# Side-chain replacements in a minibinder against an Actinomycetes anti-sigma factor

Target, an anti-sigma factor from Actinomycetes (possibly a single domain): MSTPEQVQPEQSLAVTVDDMPVDQLEPGVQVRTLPGMPGIRTWVIDLEPGAEWPELDVHDGYGEAYFIVHGEIIEGSTTYGPGTYIAFGPATSHRPRSETGARVFGFNYDA

Starting design, a minibinder of 74 residues: QSIEELLRSEVHQLRMAAILAGEDVSRAHEIVQRLYERVKREAGGEASDREIRRRVRRAVRRVHRRLMKKALRQ

The predicted pose of the binder on its target:
């Protein structure tokens, strides 16, 4: 498994997301970590149709935000589509799922 | 929540943290199992399931925090 890279202070860097290594978090949930920045860990997550976070995803001292690139994400009783930005503070929890399948770009941030 | 459900949840949490930290994700299960066995041993045969779950959560939370600190320092 590749080690996440960090963007250096004098560097600009581009990656092609589909070329990045895939980690299988759960069946139907694929994570691609992206080059990071101080206090921020970025990623792209793909969910296959019907995928569900199997357990509550709990934030403790770090937050999360993501943007829906395509497909839909269900949070609680609300369905969100492409173009939606959702942010979570450092004392939140959620259990996302997708009936359609989805791709999200997002990050965890130090708080 | 059963002990088995807790252990499954804790493995899931550690798998994500390990991925973000660039660590070997396959070790999440081993870590949780070792922590659980240690907790059982230290608590003794009379500890309740509730007490066992509490100690497991605490032990795993410490590992999880370390992994997330590494992930965010990238």
């Amino acid at each position: 498994m590749s080690t996440p890279e960090q963007v250096q202070p004098e560097q600009s860097l581009a990656v092609t997301v589909d070329d990045m290594p895939v980690d299988q978090l759960e069946p139907g949930v694929q994570v691609r970590t992206l080059p990071g920045m101080p206090g921020i860990r970025t990623w792209v997550i793909d969910l296959e149709p019907g995928a569900e976070w199997p357990e509550l995803d709990v934030h403790d001292g770090y937050g999360e935000a993501y943007f829906i690139v395509h497909g839909e994400i269900i949070e609680g009783s609300t369905t969100y589509g492409p173009g939606t930005y959702i942010a979570f503070g450092p004392a939140t929890s959620h259990r996302p799922r997708s009936e359609t399948g989805a791709r999200v770009f997002g990050f965890n941030y130090d708080a | 929540q059963s002990i088995e459900e807790l252990l499954r949840s804790e493995v899931h949490q550690l798998r994500m943290a390990a991925i973000l930290a660039g660590e070997d994700v396959s070790r999440a299960h081993e870590i949780v199992q070792r922590l659980y066995e240690r907790v059982k041993r230290e608590a003794g045969g009379e500890a309740s399931d509730r007490e066992i779950r509490r100690r497991v959560r605490r032990a795993v939370r410490r590992v999880h925090r370390r992994l997330m600190k590494k992930a965010l320092r990238q």

All structures and binding outcomes described here were predicted by computer, and none was measured.

The starting binder met the site with two helices. Helix 1 lay across a hydrophobic patch of target Leu25, Val31, Trp43 and Trp53, bordered by Glu26 and Glu55. Helix 3 ran from target Asp60 and Tyr62 to the segments Gly39–Arg41 and Asn108–Asp110. Each trial altered the running best, initially the starting design, and was compared with it.

## Trial 1: His29 to Pro

Replacing His29 with Pro left the ranking about the same, and the starting design stayed. Neither residue made a lasting target contact from this position in helix 2. Proline usually strains a helix, but no cost was apparent here.

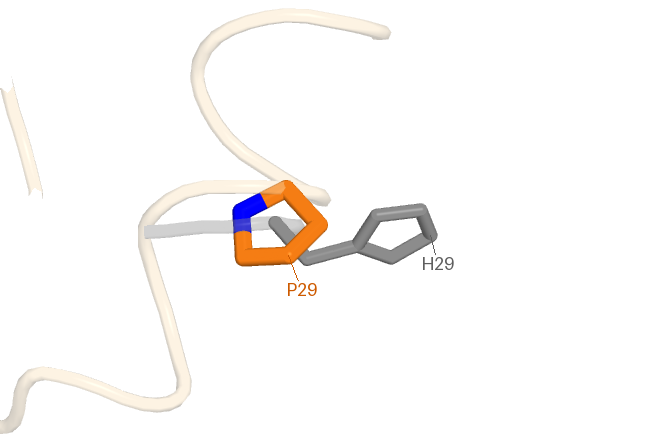
His29 to Pro, with the old side chain gray and the new one orange; target residues, blue in close-ups, are too distant to appear. In every panel, a dashed line is a polar contact in that particular model; some don't hold up in repeat predictions, and the text doesn't count them.

## Trial 2: Gln13 to Lys

Gln13 to Lys scored about level and was not kept. The glutamine in helix 1 had only grazed target Leu56, Asp57 and Val58. Lysine found no stable partner despite the nearby acid, although binder Met16 picked up contact with target Trp53.

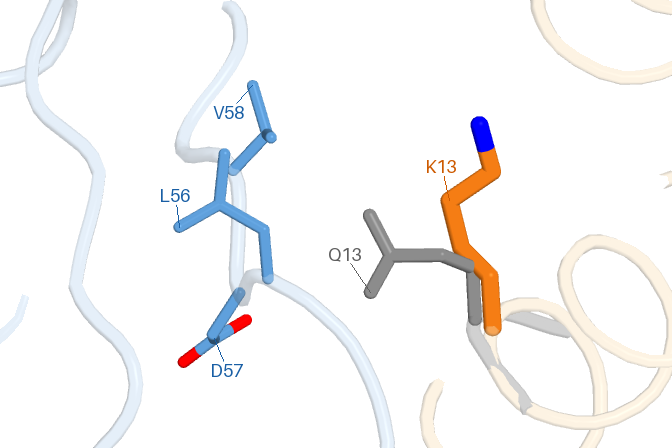
Gln13 to Lys, beside target Leu56, Asp57 and Val58.

## Trial 3: His12 to Ser, Gln13 to Ala, Met16 to Phe, Val25 to Thr

Together, these replacements ranked better and became the running best. Binder Ser12 kept histidine's hydrogen bond to target Glu26 and contact with Pro54, but let go of Leu25, Trp53 and Glu55. Binder Phe16 extended methionine's coverage of target Leu25 and Val31 to Ile45 and Trp53. Binder Ala13 settled against target Glu55, while binder Thr25 had no regular partner. Fuller coverage of the hydrophobic patch may have helped, but no replacement could be credited alone.

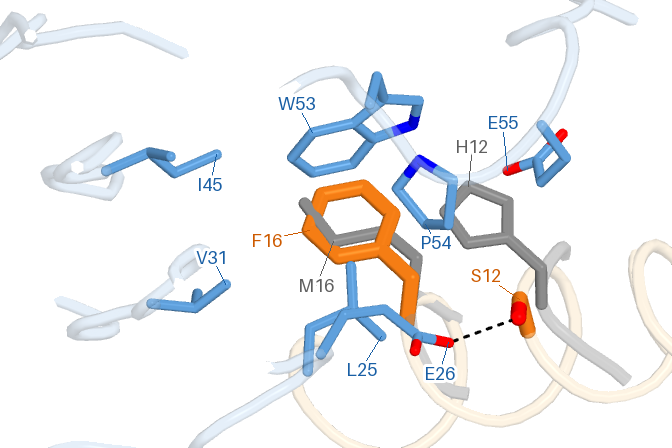
His12 to Ser and Met16 to Phe, with target residues including Leu25, Glu26, Ile45 and Trp53.

## Trial 4: Phe16 to Glu, Met68 to Ile, Leu72 to Asn, Arg73 to Asn

This set brought a large predicted loss and was dropped. The binder could no longer be placed reliably. Previously, its Met68 had rested on target Tyr62 and Asn108, and its Leu72 had nestled between target Gly39–Arg41 and Asn108–Asp110. Burying polar groups in place of binder Phe16 and Leu72 was plausibly costly, though the effects were not separated.

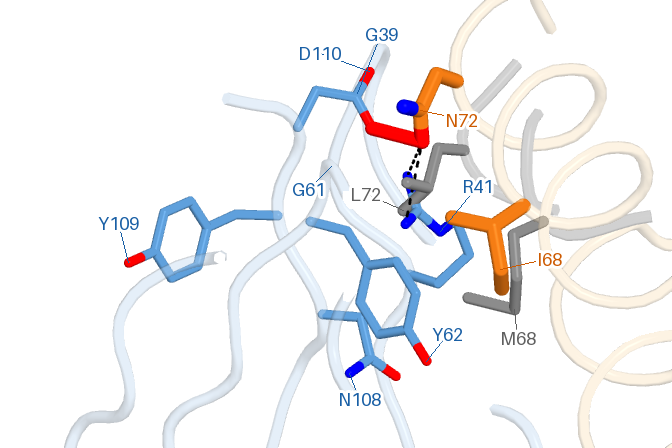
Leu72 to Asn and Met68 to Ile, with target residues including Gly39, Arg41, Tyr62 and Asn108.

## Trial 5: Ser9 to Arg, Ser12 to His, Phe16 to Met, Met68 to Phe

The variant ranked far worse and was discarded. Binder Arg9 formed a salt bridge with target Glu55 but also approached the like-charged Arg95. Binder His12 lacked serine's hydrogen bond to target Glu26, while binder Phe68 kept methionine's partners. The binder shifted, and its Arg15 lost hydrogen bonds to the backbone of target Gln24 and Leu25. That displacement may have outweighed the new salt bridge.

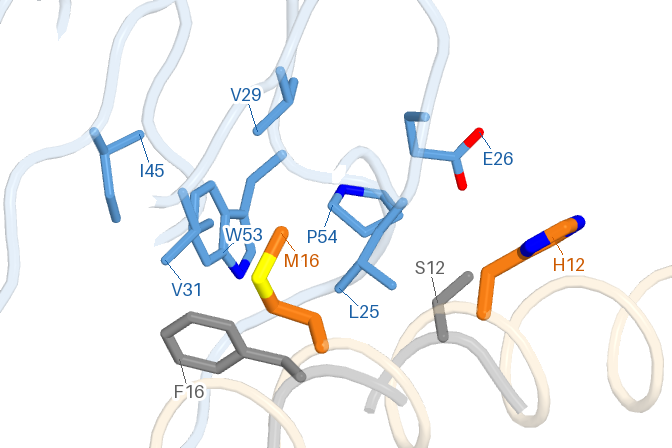
Phe16 to Met and Ser12 to His, with target residues including Leu25, Glu26, Val31 and Trp53.

## Trial 6: Phe16 to Met

Alone, Phe16 to Met made little difference to the score, so Phe stayed. Methionine covered target Leu25, Val31 and Trp53, missing only Ile45. The aromatic ring thus appeared dispensable, and this exchange by itself probably explained neither the gain in trial 3 nor the loss in trial 5.

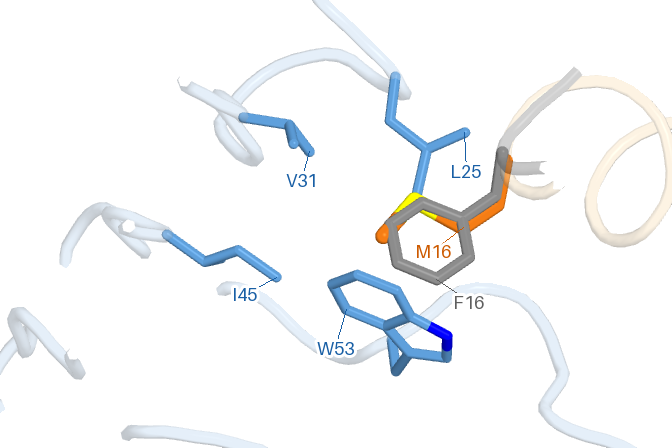
Phe16 to Met, among target Leu25, Val31, Ile45 and Trp53.

## Trial 7: Arg15 to Met, Phe16 to Pro, Leu20 to Arg, Leu72 to His

This combination was far inferior by the score and was set aside. No trustworthy arrangement emerged, leaving only the old contacts as evidence. Methionine could not reproduce the side-chain hydrogen bonds of binder Arg15, and proline may have distorted helix 1. Binder Leu20 had leaned on target Arg41 and Trp43, where another arginine risked repulsion.

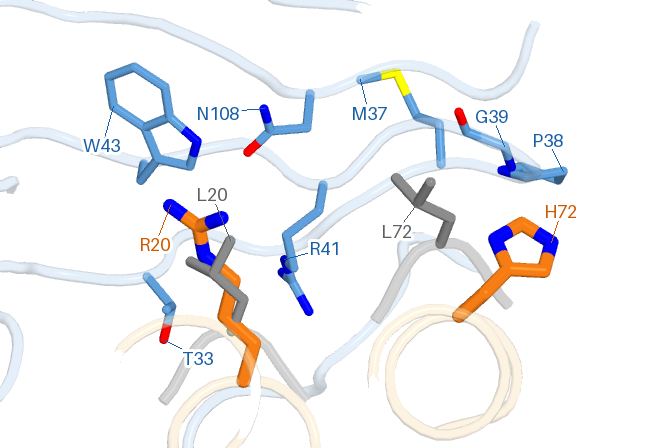
Leu72 to His and Leu20 to Arg, overlaid on the earlier design's pose near target Gly39, Arg41, Trp43 and Asn108.

## Trial 8: Ser9 to Gly

Ser9 to Gly was roughly neutral and was not carried forward. Serine had sat against target Glu55, which glycine merely brushed. Elsewhere, binder Arg57 gained a salt bridge to that glutamate while binder Glu10 brought a like charge near it, changes that may have offset each other.

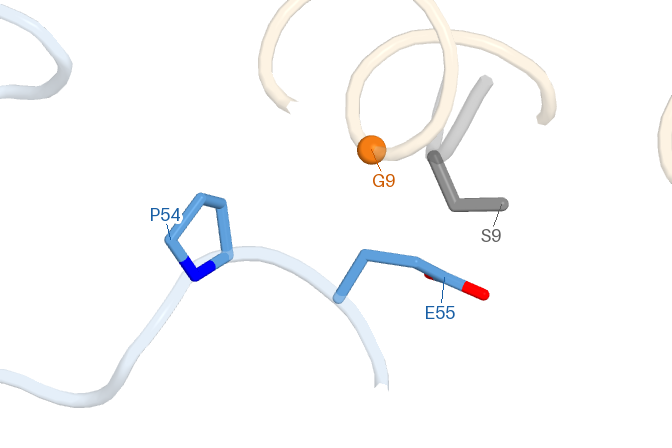
Ser9 to Gly, beside target Pro54 and Glu55.

## Trial 9: Ala71 to Gln

Ala71 to Gln ranked worse, and alanine was retained. Its methyl group on helix 3 had touched target Arg41, whereas glutamine held no consistent contact. The longer, polar side chain may have fitted this close approach poorly.

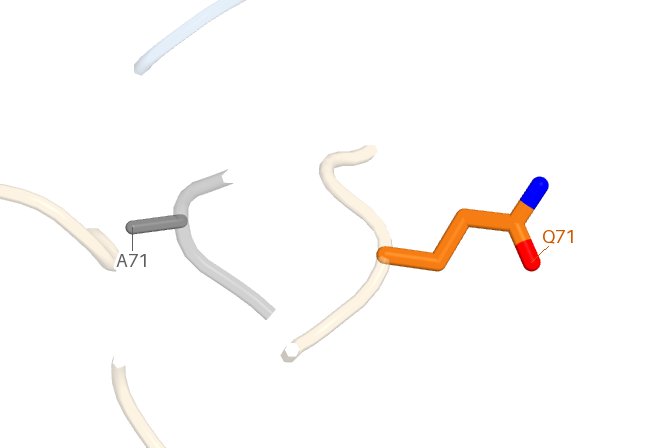
Ala71 to Gln, with the old binder superimposed on the new pose and no target residue near enough to draw.

## Trial 10: Arg61 to His

The ranking hardly moved with Arg61 to His, so arginine remained. Histidine still lay against target Asp60, with a hydrogen bond in place of the salt bridge. A polar partner seemed sufficient at this helix 3 position.

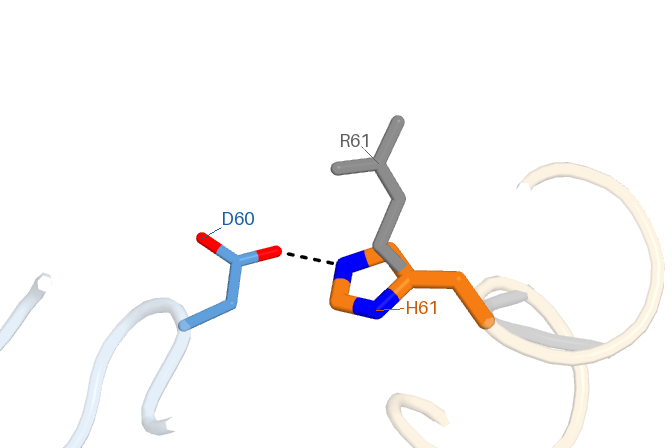
Arg61 to His, next to target Asp60.

## Trial 11: Ser9 to Tyr, Met68 to Phe, Ala71 to Trp, Gln74 to Tyr

These aromatic replacements produced a large predicted loss and were rejected. The binder's placement became uncertain. Its small Ser9 and Ala71 had fitted against target Glu55 and Arg41, respectively, so crowding was a possible cause. Met68 to Phe had now featured in two large losses, but never alone.

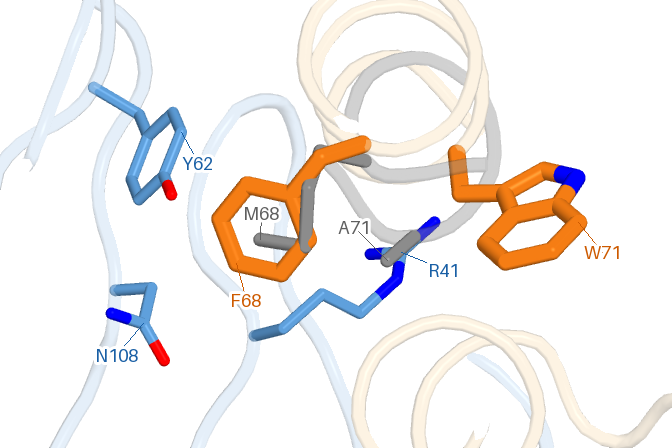
Met68 to Phe and Ala71 to Trp, with target Arg41, Tyr62 and Asn108.

## Trial 12: Arg15 to Gln, Gln74 to Tyr

The pair was inferior by the score and was not adopted. Binder Arg15 had hydrogen-bonded to the backbone of target Gln24 and Leu25 and formed a salt bridge with Glu26; glutamine only skimmed Leu25. At the binder's previously unengaged tip, Tyr74 reached target Thr3, Pro4 and Gln6. Those additions apparently did not make up for the arginine's network.

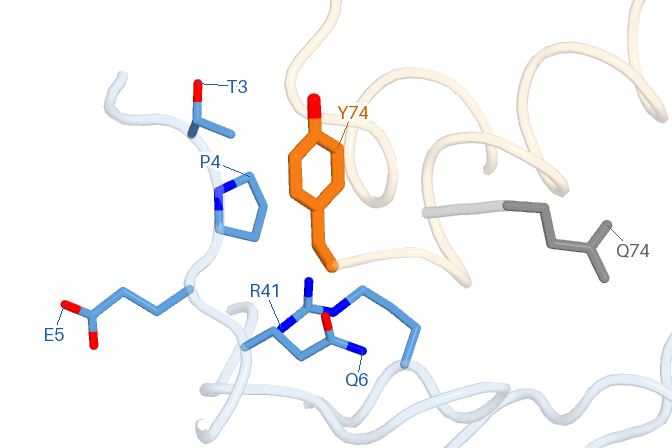
Gln74 to Tyr, with the old binder superimposed on the new pose, near target Thr3, Pro4, Glu5, Gln6 and Arg41.

## Trial 13: Phe16 to Ile, Ile19 to Lys, Arg73 to Pro, Gln74 to Lys

With these replacements the design ranked far worse, and the running best stood. No dependable complex was predicted. Binder Ile19 had contacted target Asp23, Leu25 and Val31, so lysine would have brought charge to the edge of the hydrophobic patch. Branched Ile16 or helix-breaking Pro73 in the binder could also have contributed.

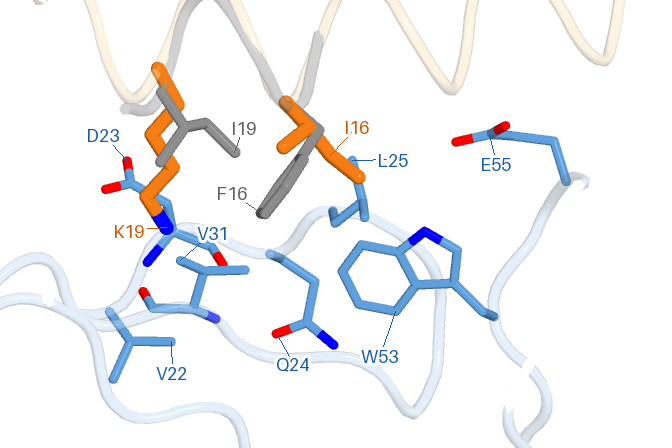
Phe16 to Ile and Ile19 to Lys, overlaid on the earlier design's pose near target Asp23, Leu25, Val31 and Trp53.

## Trial 14: His64 to Lys

His64 to Lys gave a predicted gain and became the running best. Histidine had scarcely reached target Tyr62, whereas lysine stretched from helix 3 to form salt bridges with target Glu55 and Asp57. A long, positive side chain probably suited this acidic loop. Nearby, binder Arg65 and Lys69 gained contacts with target Asp60 and Gly61, respectively, though binder Ile19 lost target Val31.

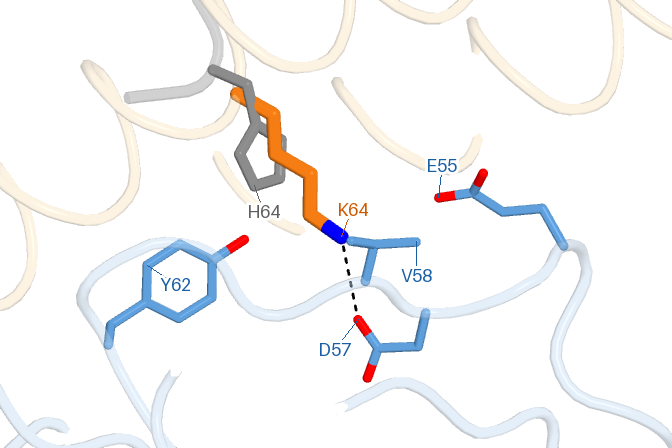
His64 to Lys, with target Glu55, Asp57, Val58 and Tyr62.

## Trial 15: Glu10 to Val, Ala13 to Leu

This pair proved superior by the score and was carried forward. Binder Glu10 had held a negative charge near target Glu55, which the neutral valine touched only lightly. Binder Leu13 kept alanine's contact with target Glu55 and added Asp57. Meanwhile, binder Lys64 traded its salt bridge with target Glu55 for a hydrogen bond to Tyr62. Reduced repulsion, added packing or both could have explained the gain.

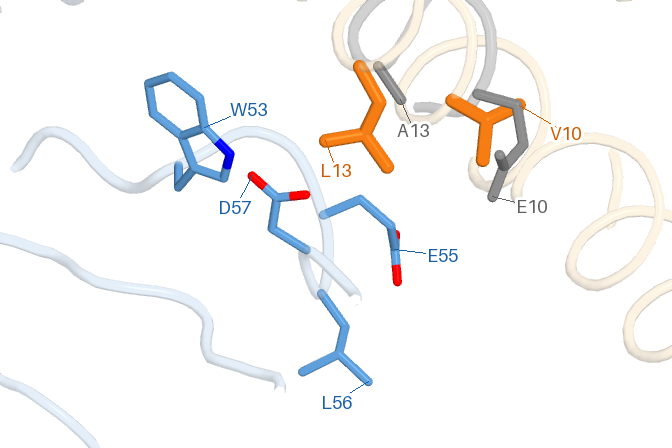
Ala13 to Leu and Glu10 to Val, beside target Trp53, Glu55, Leu56 and Asp57.

## Trial 16: Phe16 to Gln

A predicted loss followed Phe16 to Gln, so phenylalanine was kept. The ring had spanned target Leu25, Val31, Trp43, Ile45 and Trp53; glutamine retained only Leu25 and Trp53. Since the similarly sized methionine had been tolerated in an earlier design, polarity seemed a likelier cause than size.

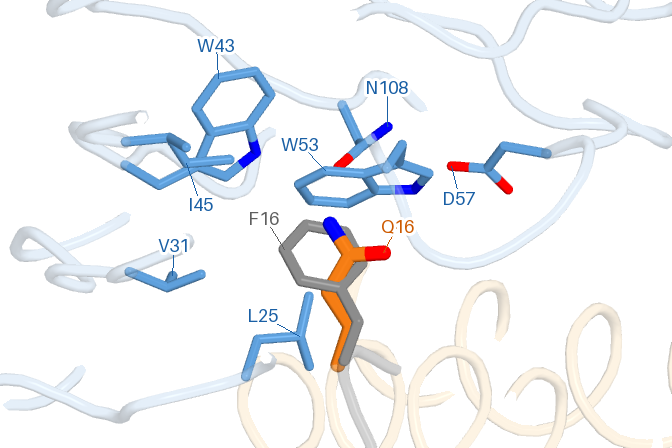
Phe16 to Gln, with target residues including Leu25, Val31, Trp43, Ile45 and Trp53.

## The final design

The overall best came from trial 15: QSIEELLRSVVSLLRFAAILAGEDTSRAHEIVQRLYERVKREAGGEASDREIRRRVRRAVRRVKRRLMKKALRQ

It carried Glu10 to Val, His12 to Ser, Gln13 to Leu (by way of Ala), Met16 to Phe, Val25 to Thr and His64 to Lys. It ranked far better than the start, and its interface was predicted with confidence.

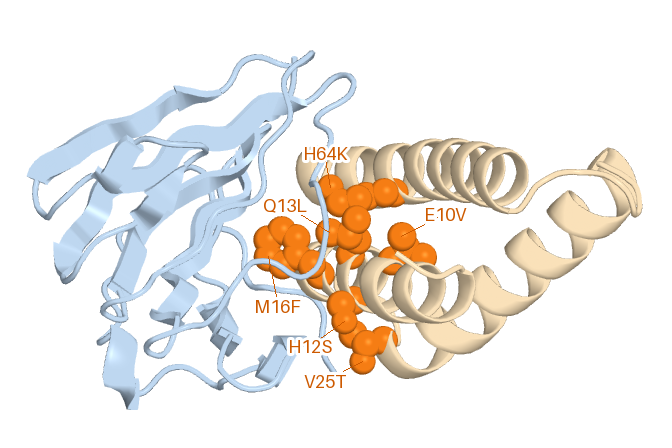
The final complex, with the target pale blue, the binder pale orange and side chains that differ from the start as orange spheres.

## What this target wants from a binder

On helix 1, the predictions favored a hydrophobic residue at position 16, Phe or Met, over the target patch around Leu25, Val31 and Trp53. Binder Ile19 and Leu20 lay alongside, and binder Arg15 held the backbone of target Gln24 and Leu25. A small polar residue at 12, an uncharged one at 10 and Leu at 13 accompanied gains, though only in combinations.

On helix 3, they favored positive or hydrogen-bonding side chains facing the target's acidic loop. The clearest case was binder Lys64 near target Asp57, while binder Arg65 and either Arg or His at 61 engaged target Asp60. Farther along, binder Met68 covered target Tyr62 and Asn108, binder Leu72 combined packing with a backbone hydrogen bond to target Gly39, and Ala was preferred to Gln at 71. Positions 15, 19, 20, 68 and 72 changed only in losing combinations, so their individual importance remained an inference.

The predictions argued against polar residues at the hydrophobic contacts, most directly at 16. More tentatively, they disfavored negative charge near target Glu55, proline in the contacting helices and bulky aromatics at binder positions 9, 68 and 71.